The binder covered a surface of mouse thioredoxin domain-containing protein 8 that ran from an exposed tryptophan along the face of a helix and across neighbouring loops. All structures and effects on binding described here were computed, not measured.

Target sequence: MVKRIKNMSELKELFSDAGNKLVVVEFSAKWCGPCKTIAPVFQAMSLKYQNVTFAQVDVDSSKELAEHCDITMLPTFQMFKYTQKVTPFSRLKRVLCCLRSGPKSKMIFECHGADAKQLEKKIQELM

Starting binder: GRKELEKELEKNRKELFSALEEFYEKNPEEQKRAMSLKIALKNAKNREKQDKAYRKEHKEMVKDSKKIARKVEKVEKVKEELNQ

Folding the sequences together gives this model.
Amino acid sequence: MVKRIKNMSELKELFSDAGNKLVVVEFSAKWCGPCKTIAPVFQAMSLKYQNVTFAQVDVDSSKELAEHCDITMLPTFQMFKYTQKVTPFSRLKRVLCCLRSGPKSKMIFECHGADAKQLEKKIQELM
Amino acid sequence: GRKELEKELEKNRKELFSALEEFYEKNPEEQKRAMSLKIALKNAKNREKQDKAYRKEHKEMVKDSKKIARKVEKVEKVKEELNQ
């Protein structure tokens, strides 16, 4: 099941609910042809990989989220995993979710475009 | 009953995943196209025109994508019934 995420609060709740699961977030728009074409395929993946959390953000209705996540191309897929330790790595400049004290979800992969076969292969690798 | 729904769910899942594999085989290269958000926002009045042009150019992939959507709906419907 693909969750619709509208704002930062819902995104933070998504990461909290995901626990140790891989989180895959698609950024899309209703006018985006490639996005429309891959959407059913993305939904099919969510039914296939039930131990993975799938979410979608509409960049038109959630512009703040798209800007916060530095979205410049559509569709964009970002993948996150929970980290058990907060390290003093100041080299990681893009932190999508600094929700609270303690462990944080870290972006571990990002890709652009509607290459569904490559997307599924990466999900299998990282789940 | 519940047993019949569980069998139907498994059947619908197998059909969906088989169709997904067929989709990958039939549409390997057309999925790679990405759109620049910055450029698209500058041409907002042409967004609907661009979408229509994309769907016209990729008619078979759109058709195959709609087939996937219908099979997803069949799986989700049975899952919803099982959760009641």

The binder's first and fourth helices lay against target T37, P40, V41, A44 and L47. Binder M35 and L37 sat beside target W31 and made backbone hydrogen bonds to target L74 and T72, respectively. Each round edited the best design so far, called the template.

## Round 1: K32L

Against the target, the K32L variant was predicted to perform on par with the template, which was kept. This binder loop position shifted its contact from target D115 to A114, while binder Q31 lost its backbone hydrogen bond with A114. The changes may have offset each other.

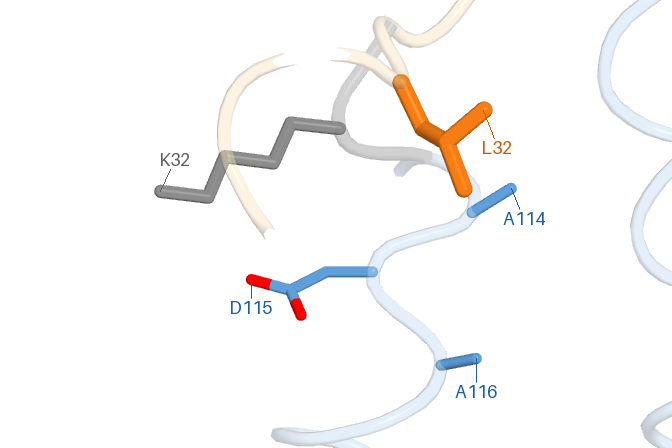
K32L near target A114, D115 and A116, with the old side chain gray, the new one orange and target residues blue. The close-ups each come from a single predicted structure, whose polar contacts are dashed; a bond that most other predictions lack is treated as absent in the text.

## Round 2: L16E, Q31N, K32Q, M35W

With L16E, Q31N, K32Q and M35W applied, predicted binding was sharply reduced, and no reliable pose emerged. In the template, binder L16 touched target A44 and L47, Q31 and K32 met the region around target D115, and M35 nestled against target W31, C32 and P34. Charge on a hydrophobic patch or an oversized ring could have been costly, but neither was tested alone.

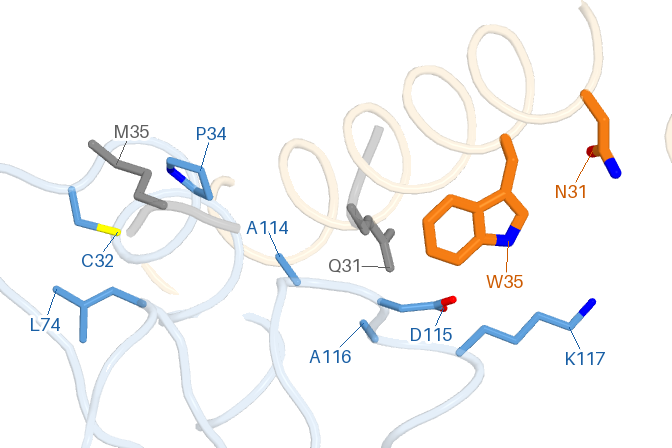
M35W and Q31N laid onto the template's pose, near target C32, P34, L74 and A114 to K117.

## Round 3: F17R, Q31M, L37F, V72Q

Modelled binding by the variant carrying F17R, Q31M, L37F and V72Q trailed far behind the template's, and its placement was uncertain. Binder F17 and V72 had both touched target L47, L37 had lain between target W31 and L74, and Q31 had bonded to the backbone around target A114. Polar replacements or crowding might explain the loss, though no single edit could be blamed.

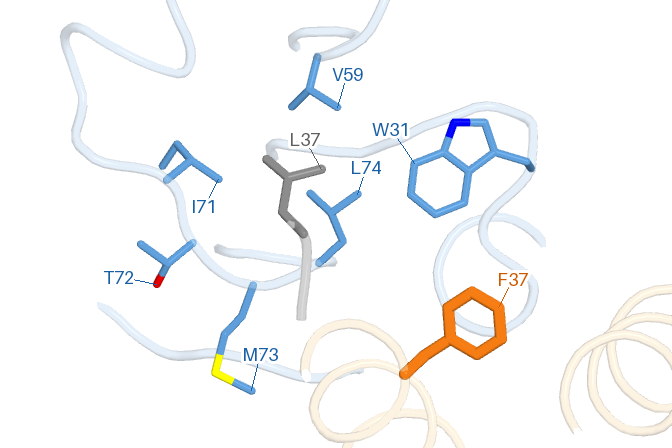
L37F laid onto the template's pose, near target W31, V59 and I71 to L74.

## Round 4: Y54R

Y54R was modelled next, and it appeared to impair binding severely. The tyrosine, in the binder's third helix, had rested against target G33 and P34, where a flat ring plausibly suited the backbone and proline. The variant gave no dependable pose to show what arginine did instead.

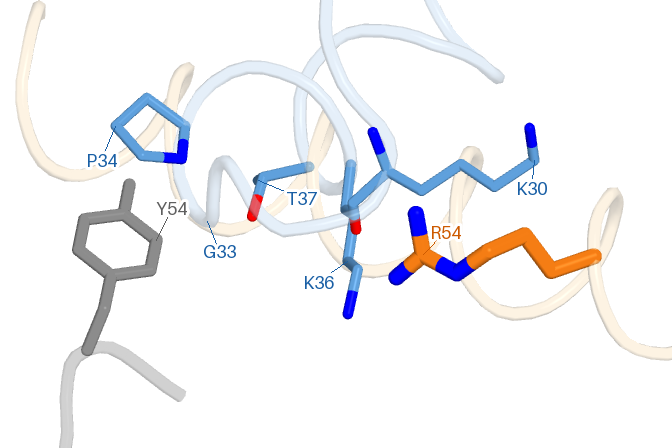
Y54R laid onto the template's pose, near target G33, P34, K36 and T37.

## Round 5: M35Y

The M35Y variant was predicted to perform worse than the template. Tyrosine kept this loop position's contacts with target W31, C32 and P34 and its backbone bond with L74, so the contacts did not explain the decline. Flexible methionine perhaps fitted better than a rigid ring.

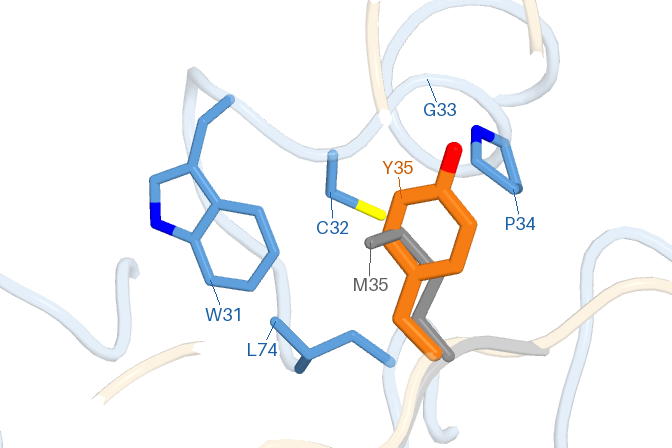
M35Y near target W31, C32, P34 and L74.

## Round 6: L41R

With L41R applied, predicted binding was enhanced, and the variant became the template. Leucine, in the binder's second helix, had made no lasting target contact, whereas arginine hydrogen-bonded to the backbone of target V59. Its reach, and its positive charge near target D60, probably outweighed the loss of binder M61's contact with target T37.

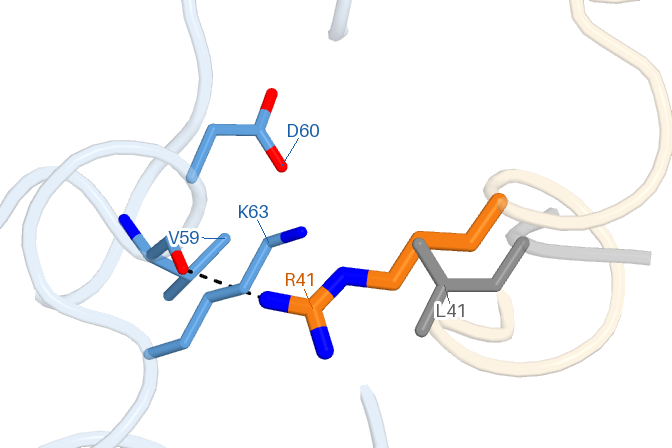
L41R near target V59, D60 and K63.

## Round 7: I68N

Computed binding by the I68N variant fell far short of the template's, with no convincing pose. Isoleucine, in the binder's fourth helix, had covered target P40 and V41. Those nonpolar side chains offer an amide no hydrogen-bond partner, a likely reason for the drop.

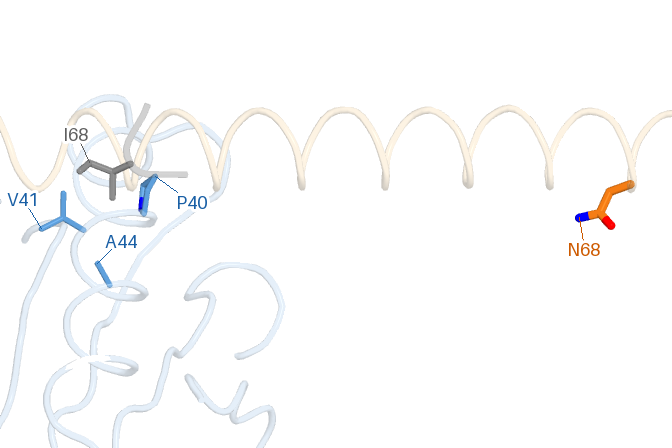
I68N laid onto the template's pose, near target P40, V41 and A44.

## Round 8: L37V

In the model, L37V appeared to leave binding about the same, and it was not kept. The shorter side chain lost target W31, V59 and I71 but gained M73, retaining T72, L74 and the backbone bond with T72. Elsewhere, binder R33 gained a backbone bond with target A114 and binder M61 regained target T37, which may have compensated.

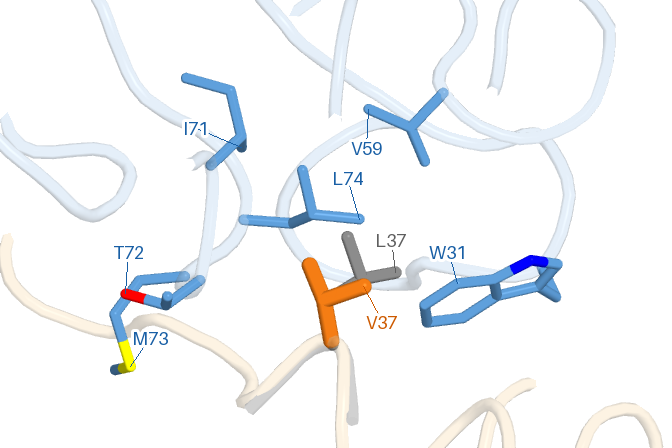
L37V near target W31, V59 and I71 to L74.

## Round 9: R47Y

The R47Y variant was predicted to perform far worse than the template and could not be placed reliably. Arginine, in the binder's third helix, had lain against target W31. A positive group can interact favorably with a tryptophan ring, and tyrosine may have been unable to substitute.

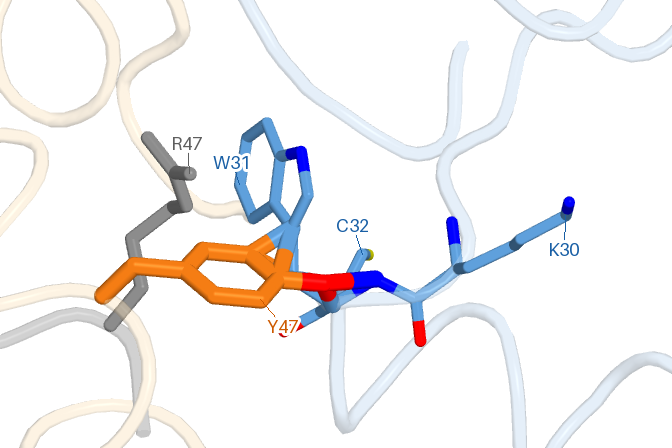
R47Y near target K30, W31 and C32.

## Round 10: Q31P

With Q31P applied, binding was expected to be enhanced, and the edit was carried forward. Glutamine had touched target A114 and bonded to its backbone, while proline made no persistent contact. Binder M61 recovered its contact with target T37. The benefit may have been indirect, since proline restricts a loop's shape.

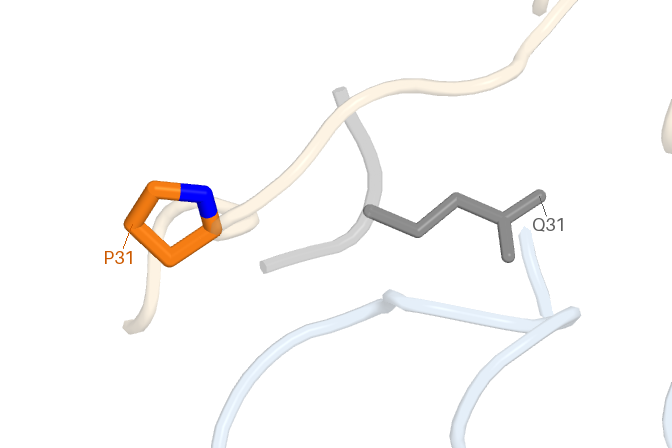
Q31P, with the old binder laid onto the new pose and no target residue close enough to be drawn.

## Round 11: Y54R

Predicted binding by the Y54R variant, now built on the updated template, trailed that template's by a wide margin. The tyrosine against target G33 and P34 was again removed, and the pose was again unresolved. L41R and Q31P had evidently not been enough to accommodate this edit.

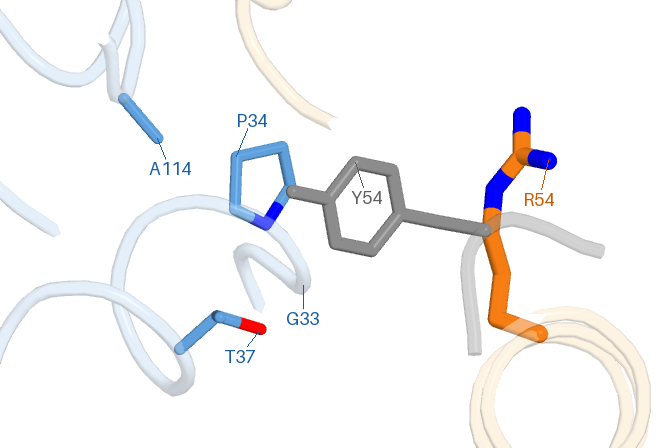
Y54R near target G33, P34, T37 and A114.

## Round 12: P28K

Modelling P28K suggested that it enhanced binding, and the variant became the template. Neither residue at this binder loop position held a stable target contact, so the contacts offered no explanation. Removing proline may have let the loop settle differently.

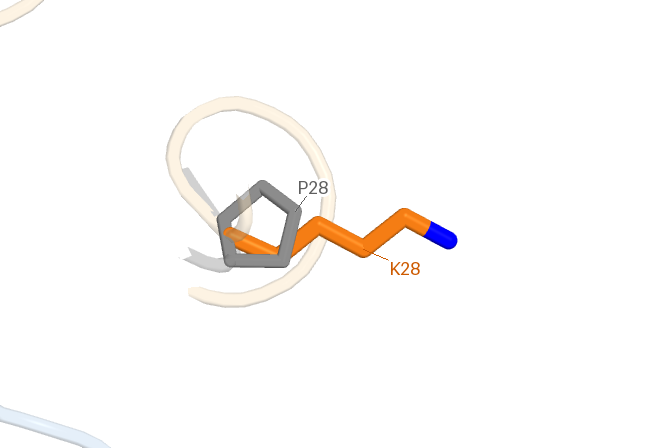
P28K, with no target residue close enough to be drawn.

## Round 13: Y24L, R33Q, Y54R, K79M

The variant combining Y24L, R33Q, Y54R and K79M was predicted to perform better than the template, and all four edits were kept. In the binder's first helix, L24 gave up tyrosine's hydrogen bond to target E120 but lay against A116, K117 and E120. Binder R33 had only grazed the target, whereas Q33 touched target P34 and made a backbone bond with A114. In the fourth helix, M79 settled against target L47, a nonpolar partner that lysine had merely brushed.

Binder R54 retained the contacts with target G33 and P34 and added hydrogen bonds to the G33 backbone and to T37. Elsewhere, binder K28 reached target K117, while binder A34 lost target M73 and H112, and binder L37 lost target I71.

No edit could be credited individually. Since Y54R alone had twice fared badly, its acceptance here probably depended on the accompanying edits or on P28K.

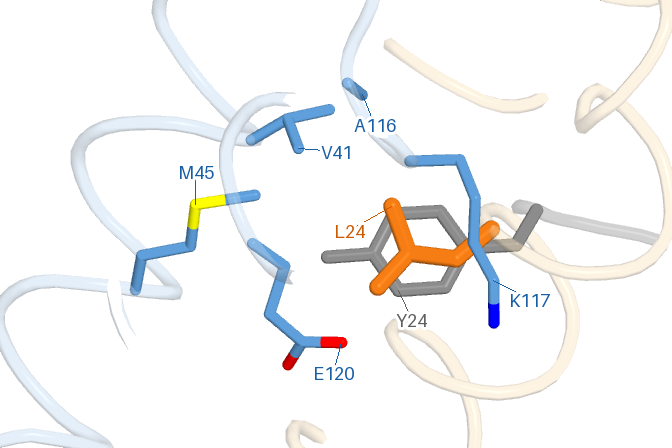
Y24L near target V41, M45, A116, K117 and E120.

## Round 14: L16S, S36T, A40V, A69I

With L16S, S36T, A40V and A69I applied, predicted binding was greatly reduced, leaving no trustworthy pose. Binder L16 had covered target A44 and L47, and S36 had skimmed target T72 and M73. Binder A40 and A69 had sat against target W31 and P40, respectively. Lost hydrophobic cover or crowding at the alanine sites were plausible causes that could not be separated.

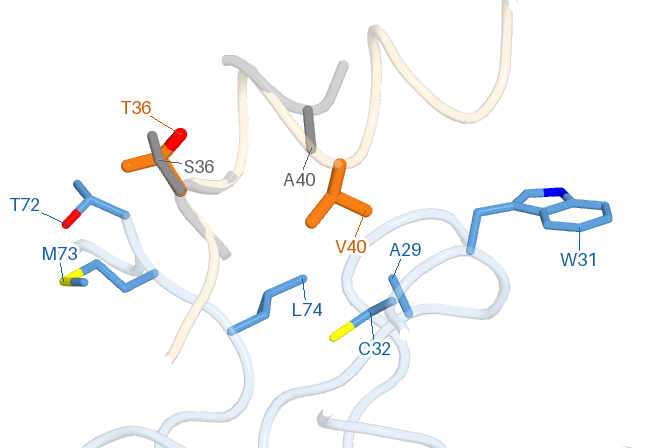
A40V and S36T near target W31, C32 and T72 to L74.

## Round 15: K32L

Modelled binding by the K32L variant lagged far behind the template's, unlike in round 1. Leucine left target D115 for P34, T37 and A114, taking over the backbone bond with A114. Binder Q33 lost that bond and its contact with target P34, and binder L37 lost target L74. Although binder P31 gained target D115 and binder A34 regained target M73 and H112, the rearrangement apparently suited the edited loop poorly.

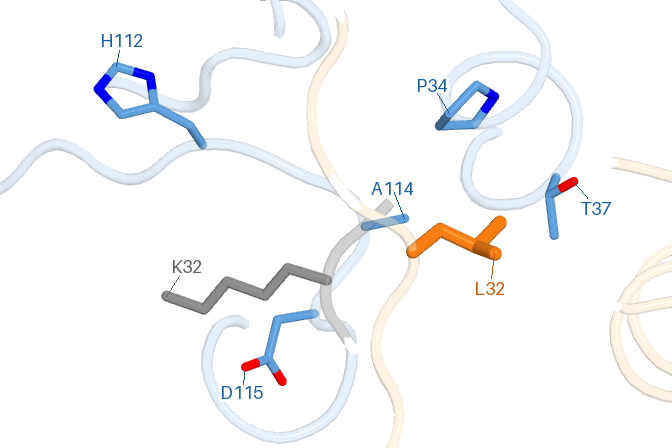
K32L near target P34, T37, H112, A114 and D115.

## Round 16: A34T

When A34T was modelled, it appeared to impair binding, and the template was kept. Alanine at this binder loop position had made only glancing contacts, whereas threonine pressed against target M73, H112 and G113. Closer contact did not account for the decline, though the branched side chain may have strained the loop.

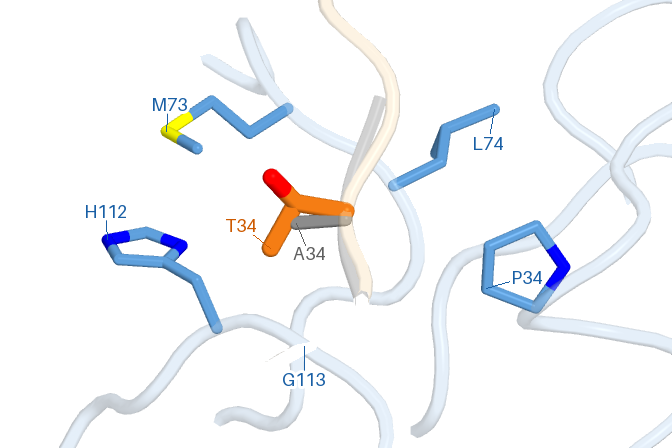
A34T near target P34, M73, L74, H112 and G113.

## What the predictions favored

The best design came from round 13 and carried Y24L, P28K, Q31P, R33Q, L41R, Y54R and K79M. It was predicted to bind far better than the starting binder, with a confidently modelled interface.

Final binder: GRKELEKELEKNRKELFSALEEFLEKNKEEPKQAMSLKIARKNAKNREKQDKARRKEHKEMVKDSKKIARKVEKVEKVMEELNQ

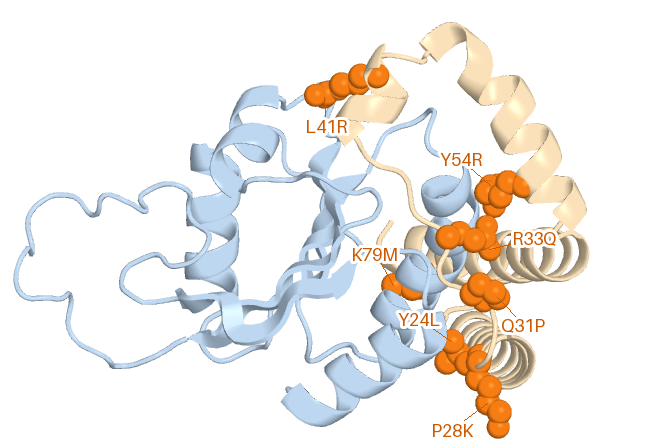
The final complex, with the target pale blue, the binder pale orange and side chains that differ from the start as orange spheres.

The predictions favored nonpolar cover for target P40, V41, A44 and L47, supplied by binder L16, F17, L20, F23, I68, A69, V72, V75 and M79. Of these, only position 68 was tested alone. Around target W31, they favored methionine at binder position 35, leucine or valine at 37 and arginine at 47, with the backbone bonds to target T72 and L74 intact. Arginine also suited binder position 41, which in the final design formed a salt bridge with target D60.

In the binder's loop, they favored K28, P31 and a small residue at 34, with K32 retained once the loop had been edited. They argued against a polar residue at 68, tyrosine at 35 or 47, and arginine at 54 outside the combination in which it was accepted.